# Tuning a helical minibinder against MBT domain-containing protein 1-like

The target was MBT domain-containing protein 1-like from Clupeocephala, possibly a single domain of it.

Target sequence: YSNLPFRWFEYLKESKSLAAPVNLFNKEVPNHRFCPGMKLEAVDLMEPRLVCVATVTRIVHRLLRIHFDGWEDEYDQWVDCESPDLYPVGWCQLTGYQLQPPAVTAGSRELQSASKQRKKSQQYKGQKK

Starting 88-residue binder: MSRAEDRAFREEALRIAAEMYRDQLRRAAARLRAEYRAKVRAHRGDPDAGRIRAELYREFRENYRRDVREISERFARALEAILREFDR

Predicted structure:
Amino acid sequence: YSNLPFRWFEYLKESKSLAAPVNLFNKEVPNHRFCPGMKLEAVDLMEPRLVCVATVTRIVHRLLRIHFDGWEDEYDQWVDCESPDLYPVGWCQLTGYQLQPPAVTAGSRELQSASKQRKKSQQYKGQKK
Amino acid sequence: MSRAEDRAFREEALRIAAEMYRDQLRRAAARLRAEYRAKVRAHRGDPDAGRIRAELYREFRENYRRDVREISERFARALEAILREFDR
């Protein structure tokens, strides 16, 4: 229709029309009170059937960085503060949904702890005899 | 445009970017999981089925890491662009 770059102002004048005011769109700036360090229960977007123990680790305006406790940081995900993937602590218990506890993946420390506990259990079992 | 309107527009852009990121992650996960399941099913009854499943799972995890990295980098660029546009 036109070889010129499109310009909203000229189009609105030509058509004798009004732009929908910005305040009709989702312009509400949430005053969320999430802070780094807060715990919650969050859906793992890569396995959405799982709801996991998680921590808010970073805030960028309305966006939250969600860390899944015990997992590597590469599994962290960004969510909107009003995301349907966030639940308060205790939600799984209240609803009967299974909550995935913190992963036991603290690398060599966890392996070292598990190994020591396993040796303890074996020693104790042998003494029982 | 007023400061309040600029902040409102920025927040909406951030919300949309997060929704696209969420959709991209969910789609990638669904696709990769379906591919993994189909490959495992194709070797059902194989004498080496256990070993093959483990290999397929490692492949799935590697493809997952790659796709998440790409999606996350795309999101990081969108986030940077939005913040630069409205935080001047």

The site combined hydrophobic and acidic surfaces. One target loop presented L45, M46 and E47, while strands supplied V60, L63 and W78, with H61 and R62 in a connecting loop. Target E74 and Y75 sat in a helix, and D85 in another loop. The binder met this surface with two helices.

All structures and binding outcomes here were computed, and none came from an experiment. Below, target residues are marked as such, and all others belong to the binder. Each candidate was made from the incumbent, the best design at that point, and compared with it.

## Candidate 1: Y64I and F75H

Both mutations lay on helix 2, where Y64 rested against target M46 and F75 against target L63 and W78. Together they were predicted to diminish binding sharply. No reliable bound arrangement emerged. Lost hydrophobic packing was a plausible cause, though neither mutation could be blamed individually.

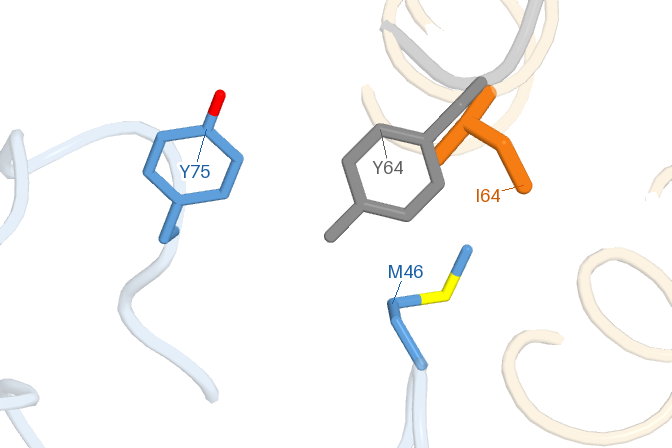
Y64I overlaid on the earlier pose near target M46 and Y75, with the old side chain gray, the new one orange and target residues blue. Dashes in these pictures mark polar contacts in a single prediction; the discussion ignores those that don't recur across predictions.

## Candidate 2: L14K

On helix 1, L14 nestled against target H61, R62 and L63. Predicted binding fell steeply with lysine, and the binder could not be placed with confidence. The mutation probably gave up nonpolar packing while bringing a positive charge close to target R62.

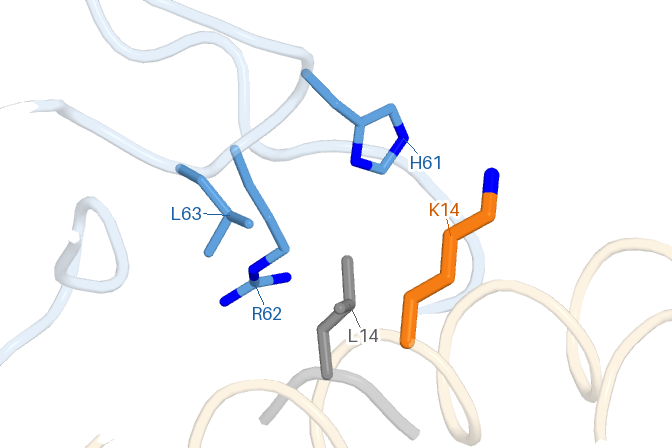
L14K beside target H61, R62 and L63.

## Candidate 3: A29V

The methyl group of A29, on helix 1, touched target M46. Valine was predicted to diminish binding greatly. There was no dependable complex to inspect, but a branched side chain may have been too bulky for this spot.

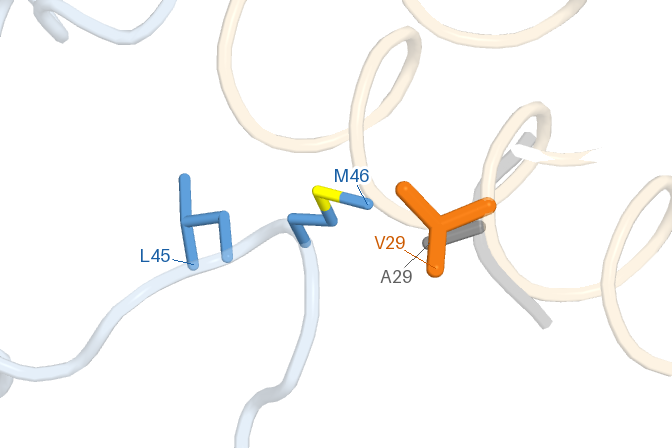
A29V with target L45 and M46.

## Candidate 4: F75G

This mutation removed the ring that lay against target L63 and W78. The result was a large predicted loss of binding, with no settled pose. Glycine presumably left that patch uncovered and may also have loosened helix 2.

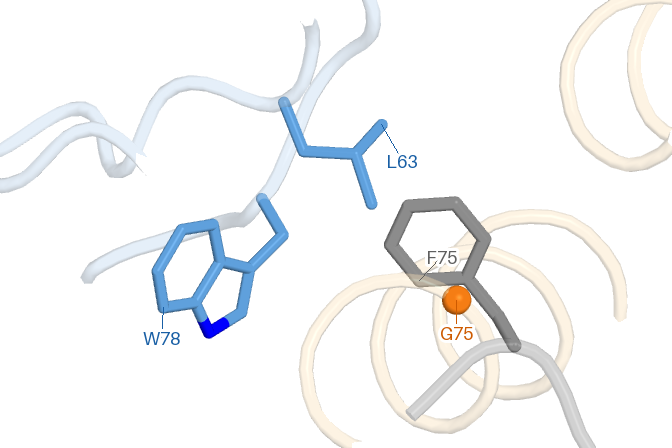
F75G near target L63 and W78.

## Candidate 5: R33K

R33, on helix 1, hydrogen-bonded to the backbone of target M46 and formed a salt bridge with target E47. Lysine was predicted to leave binding essentially unchanged, so it was not adopted. It kept the salt bridge and dropped the backbone bond, suggesting that the latter contributed little.

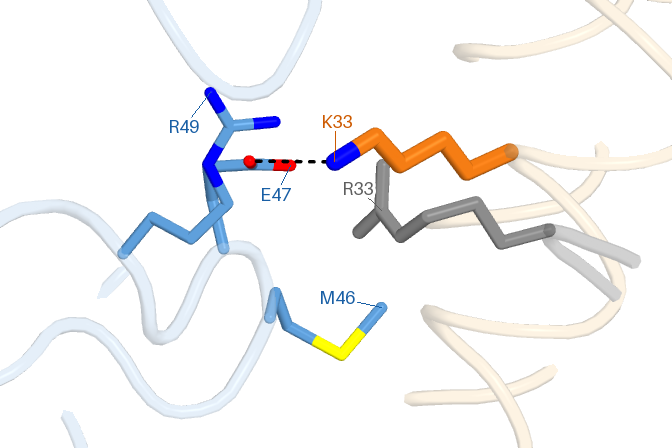
R33K alongside target M46, E47 and R49.

## Candidate 6: F75V

Here a small hydrophobic side chain replaced the ring contacting target L63 and W78. Modelled binding diminished severely, and the binder's placement became uncertain. Being nonpolar was apparently not enough, perhaps because valine lacked the reach of phenylalanine.

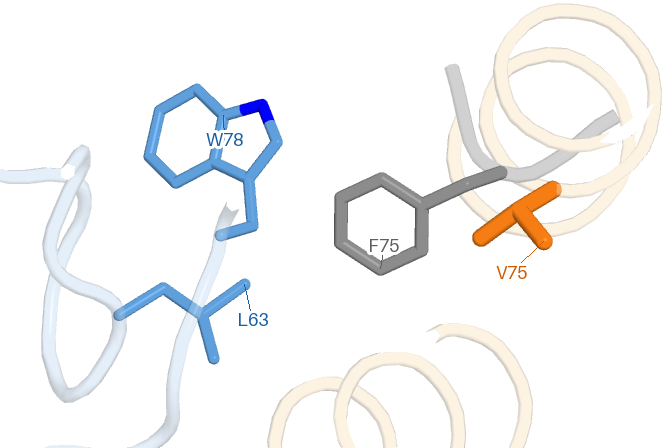
F75V superimposed on the earlier pose, with target L63 and W78.

## Candidate 7: R33P and F75L

R33 had engaged target M46 and E47, while F75 covered target L63 and W78. This pair was predicted to diminish binding heavily and gave no trustworthy complex. Proline could have distorted helix 1, and leucine could have been a poor substitute for a flat ring, but their effects were not separable.

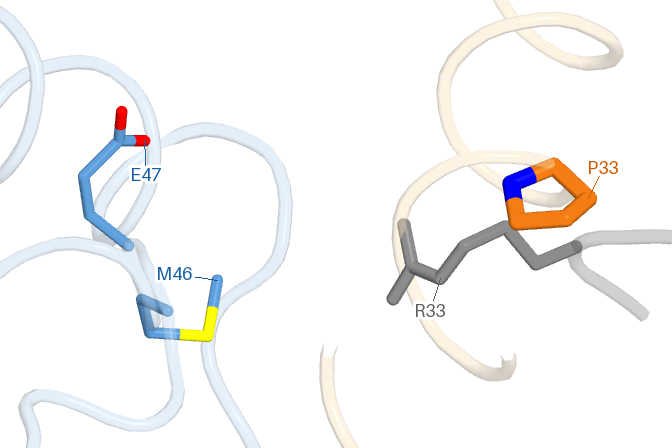
R33P next to target M46 and E47.

## Candidate 8: R61F

From helix 2, R61 made a hydrogen bond to target Y75. With phenylalanine, predicted binding dropped far below the incumbent's, and no clear docking remained. A likely explanation was that a rigid nonpolar ring could not replace a long hydrogen-bond donor near acidic target residues.

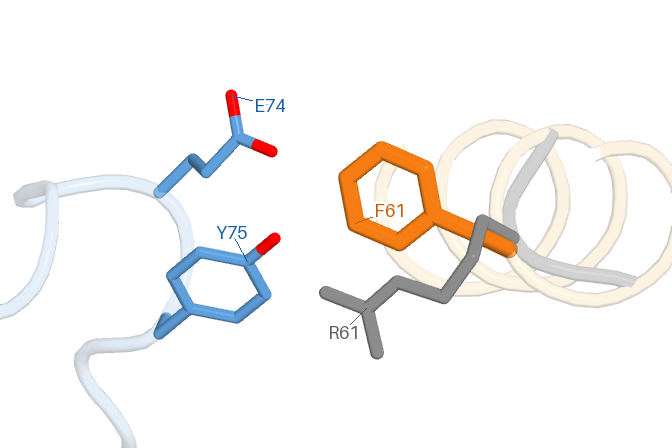
R61F laid over the earlier pose, near target E74 and Y75.

## Candidate 9: V68A

V68, on helix 2, leaned on target M46. Trimming it to alanine was predicted to boost binding greatly, and this candidate replaced the starting design as incumbent.

A68 itself made no persistent target contact. However, Y57 gained a hydrogen bond to target E47, and R61 now lay against target M46. Valine may have acted as a wedge, so that removing its bulk let other parts of the helix settle onto the target loop.

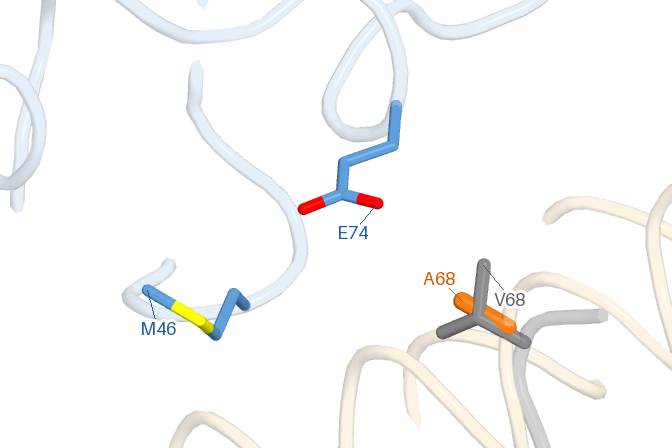
V68A with target M46 and E74.

## Candidate 10: R61D

In the new incumbent, R61 touched target M46 and still hydrogen-bonded to target Y75. Aspartate was predicted to diminish binding drastically, leaving no credible pose. Acidic target residues may have repelled it. Since neutral phenylalanine had also fared badly, the position seemed to favor arginine's combination of length, hydrogen bonding and positive charge.

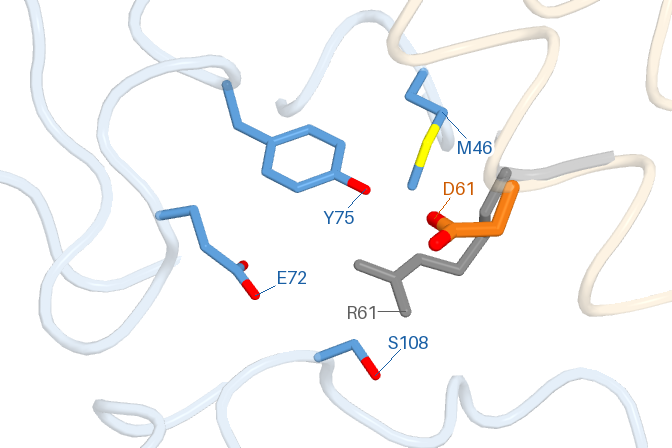
R61D overlaid on the earlier pose, with target M46, E72, Y75 and S108.

## Candidate 11: E5V and R22W

On helix 1, E5 had no lasting target contact, whereas R22 touched target L45 and formed a salt bridge with target D85. A large fall in predicted binding followed.

V5 stayed off the interface. W22 hydrogen-bonded to the backbone of target W78 and met target V79 and D80, but the salt bridge was gone. Despite some gains elsewhere, L14 and R15 lost contact with target R62, and R33 lost its bridge to target E47. The bulky ring may have unsettled helix 1's fit, although a contribution from E5V could not be excluded.

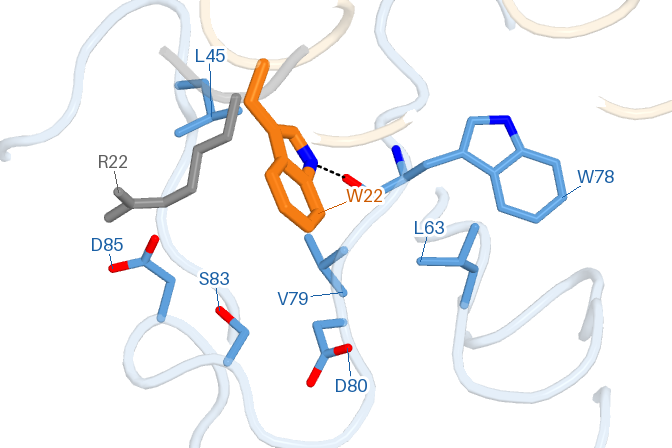
R22W among target L45, W78, V79, D80 and D85.

## Candidate 12: A18V and R65K

A18, on helix 1, only grazed target L63 and D80, while R65, on helix 2, lay along target E74 and Y75. The combination was predicted to boost binding, and both mutations joined V68A in the incumbent.

V18 fitted against target L63, W78, V79 and D80. K65 kept arginine's packing and formed a salt bridge with target E74, and R61 reached target E110. Filling a hydrophobic gap and improving a charge pair were both plausible benefits, but neither mutation was tested alone.

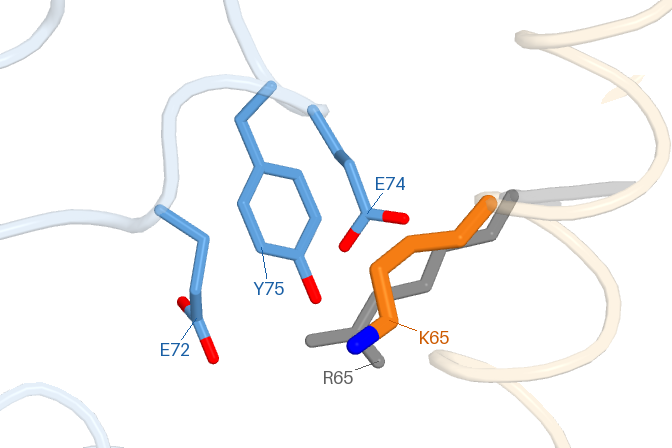
R65K facing target E72, E74 and Y75.

## Candidate 13: A29G and R33L

In this incumbent, A29 touched target M46 and R33 hydrogen-bonded to that residue's backbone. Predicted binding held about level, and the mutations were not carried forward.

G29 merely brushed target L45 and M46, as L33 did target E47. F60 gained contact with target E47, while R61 left target E110. Unless the effects cancelled, position 29 tolerated shrinking better than growing, and position 33 did not require a charge.

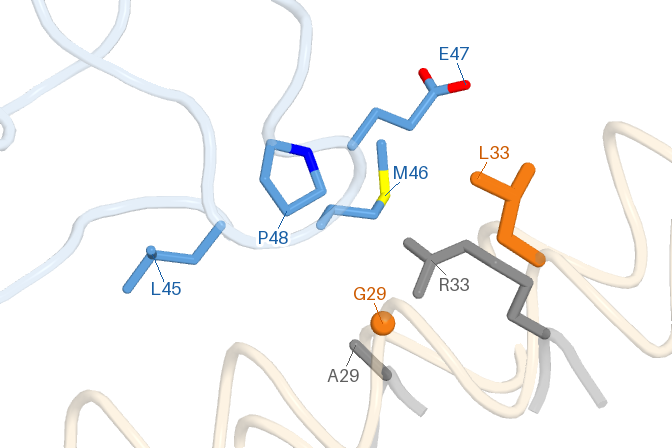
R33L and A29G beside target L45, M46, E47 and P48.

## Candidate 14: F60D

F60, on helix 2, pressed against target M46. Swapping it for aspartate was predicted to diminish binding by a wide margin.

D60 hardly reached target M46, and the binder shifted. Y21 and L79 picked up contacts, but Y57 lost its hydrogen bond to target E47, and L14 and V18 lost some packing. A carboxylate was probably a poor partner for a methionine flanked by a glutamate.

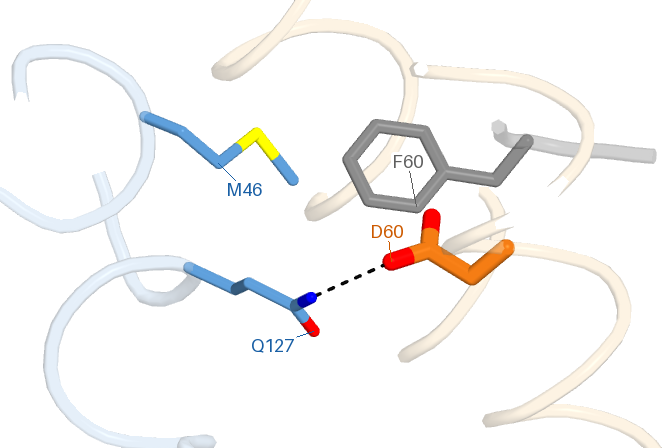
F60D with target M46 and Q127.

## Candidate 15: A76E

A76, on helix 2, had no consistent contact with the target. Glutamate gave a predicted boost in binding and was kept in the incumbent.

E76 hydrogen-bonded to target W78, and the pose moved. R22 gained contact with target V79 and a bond to the backbone of target W78, while R26 formed a salt bridge with target D85. V18 gave up target D80, and R61 gave up target E110. A carboxylate can accept a hydrogen bond from tryptophan's ring NH, which may have anchored a more favorable orientation.

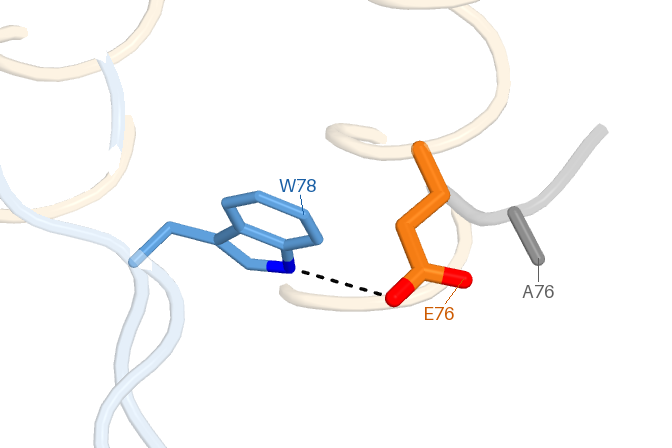
A76E next to target W78.

## Candidate 16: Y57F and Y64Q

On helix 2, Y57 hydrogen-bonded to target E47 and touched target A114, while Y64 rested on target M46 and Y75. These mutations were predicted to diminish binding, so the incumbent stood.

F57, lacking the hydroxyl, only skimmed target Q117. Q64 retained target M46 and bonded to target E47, but no longer met target Y75. The pose shifted, bringing L25 onto target M46 and undoing the recent gains of R22 and R26. The loss of either tyrosine could have been responsible.

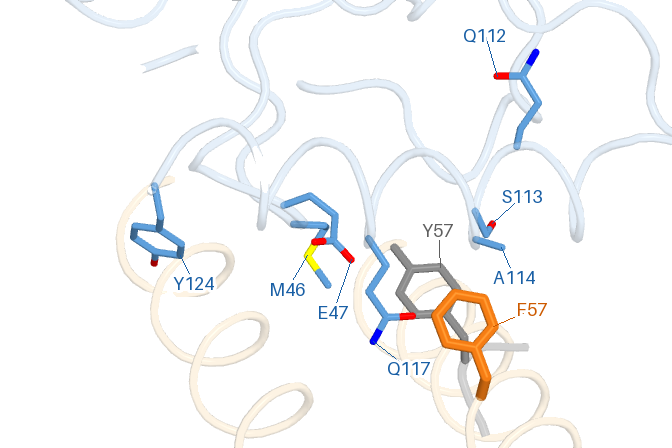
Y57F near target M46, E47, A114 and Q117.

## The final design and what the predictions favored

Candidate 15 was the best overall, carrying A18V, R65K, V68A and A76E. Its interface was modelled with confidence, and its predicted binding was far better than the starting design's.

Final sequence: MSRAEDRAFREEALRIAVEMYRDQLRRAAARLRAEYRAKVRAHRGDPDAGRIRAELYREFRENYKRDAREISERFERALEAILREFDR

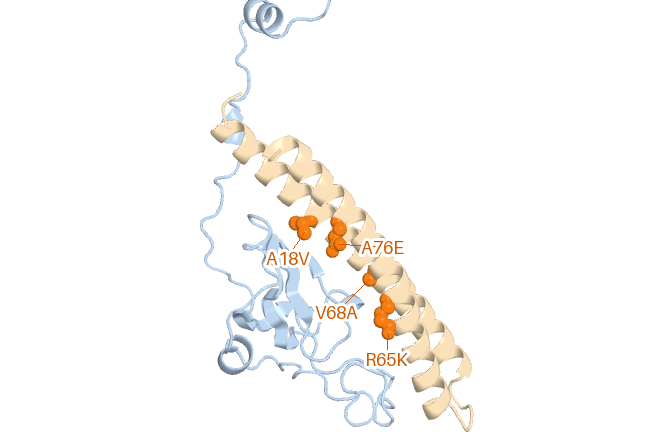
The final complex, with the target pale blue, the binder pale orange and side chains changed from the start as orange spheres.

Around target L63 and W78, the predictions favored hydrophobic coverage from L14, F75 and probably V18, with E76 as a hydrogen-bond acceptor. Around target M46, they favored aromatic F60 and probably Y64, together with small residues at 29 and 68. Y57 supplied a hydroxyl for neighboring target E47.

Long, positive side chains suited the acidic regions. In the final model, R22 and R26 paired with target D85, K65 with target E72 and R69 with target E74, while R61 bonded to target Y75. Position 33 appeared more forgiving.

The predictions argued against lysine at 14, aspartate at 60, valine at 29 or 68, shrinking F75 and replacing R61 with a nonpolar or acidic residue. Tryptophan at 22, proline at 33 and removing the tyrosines at 57 and 64 also looked risky, though each was seen only in a double mutant.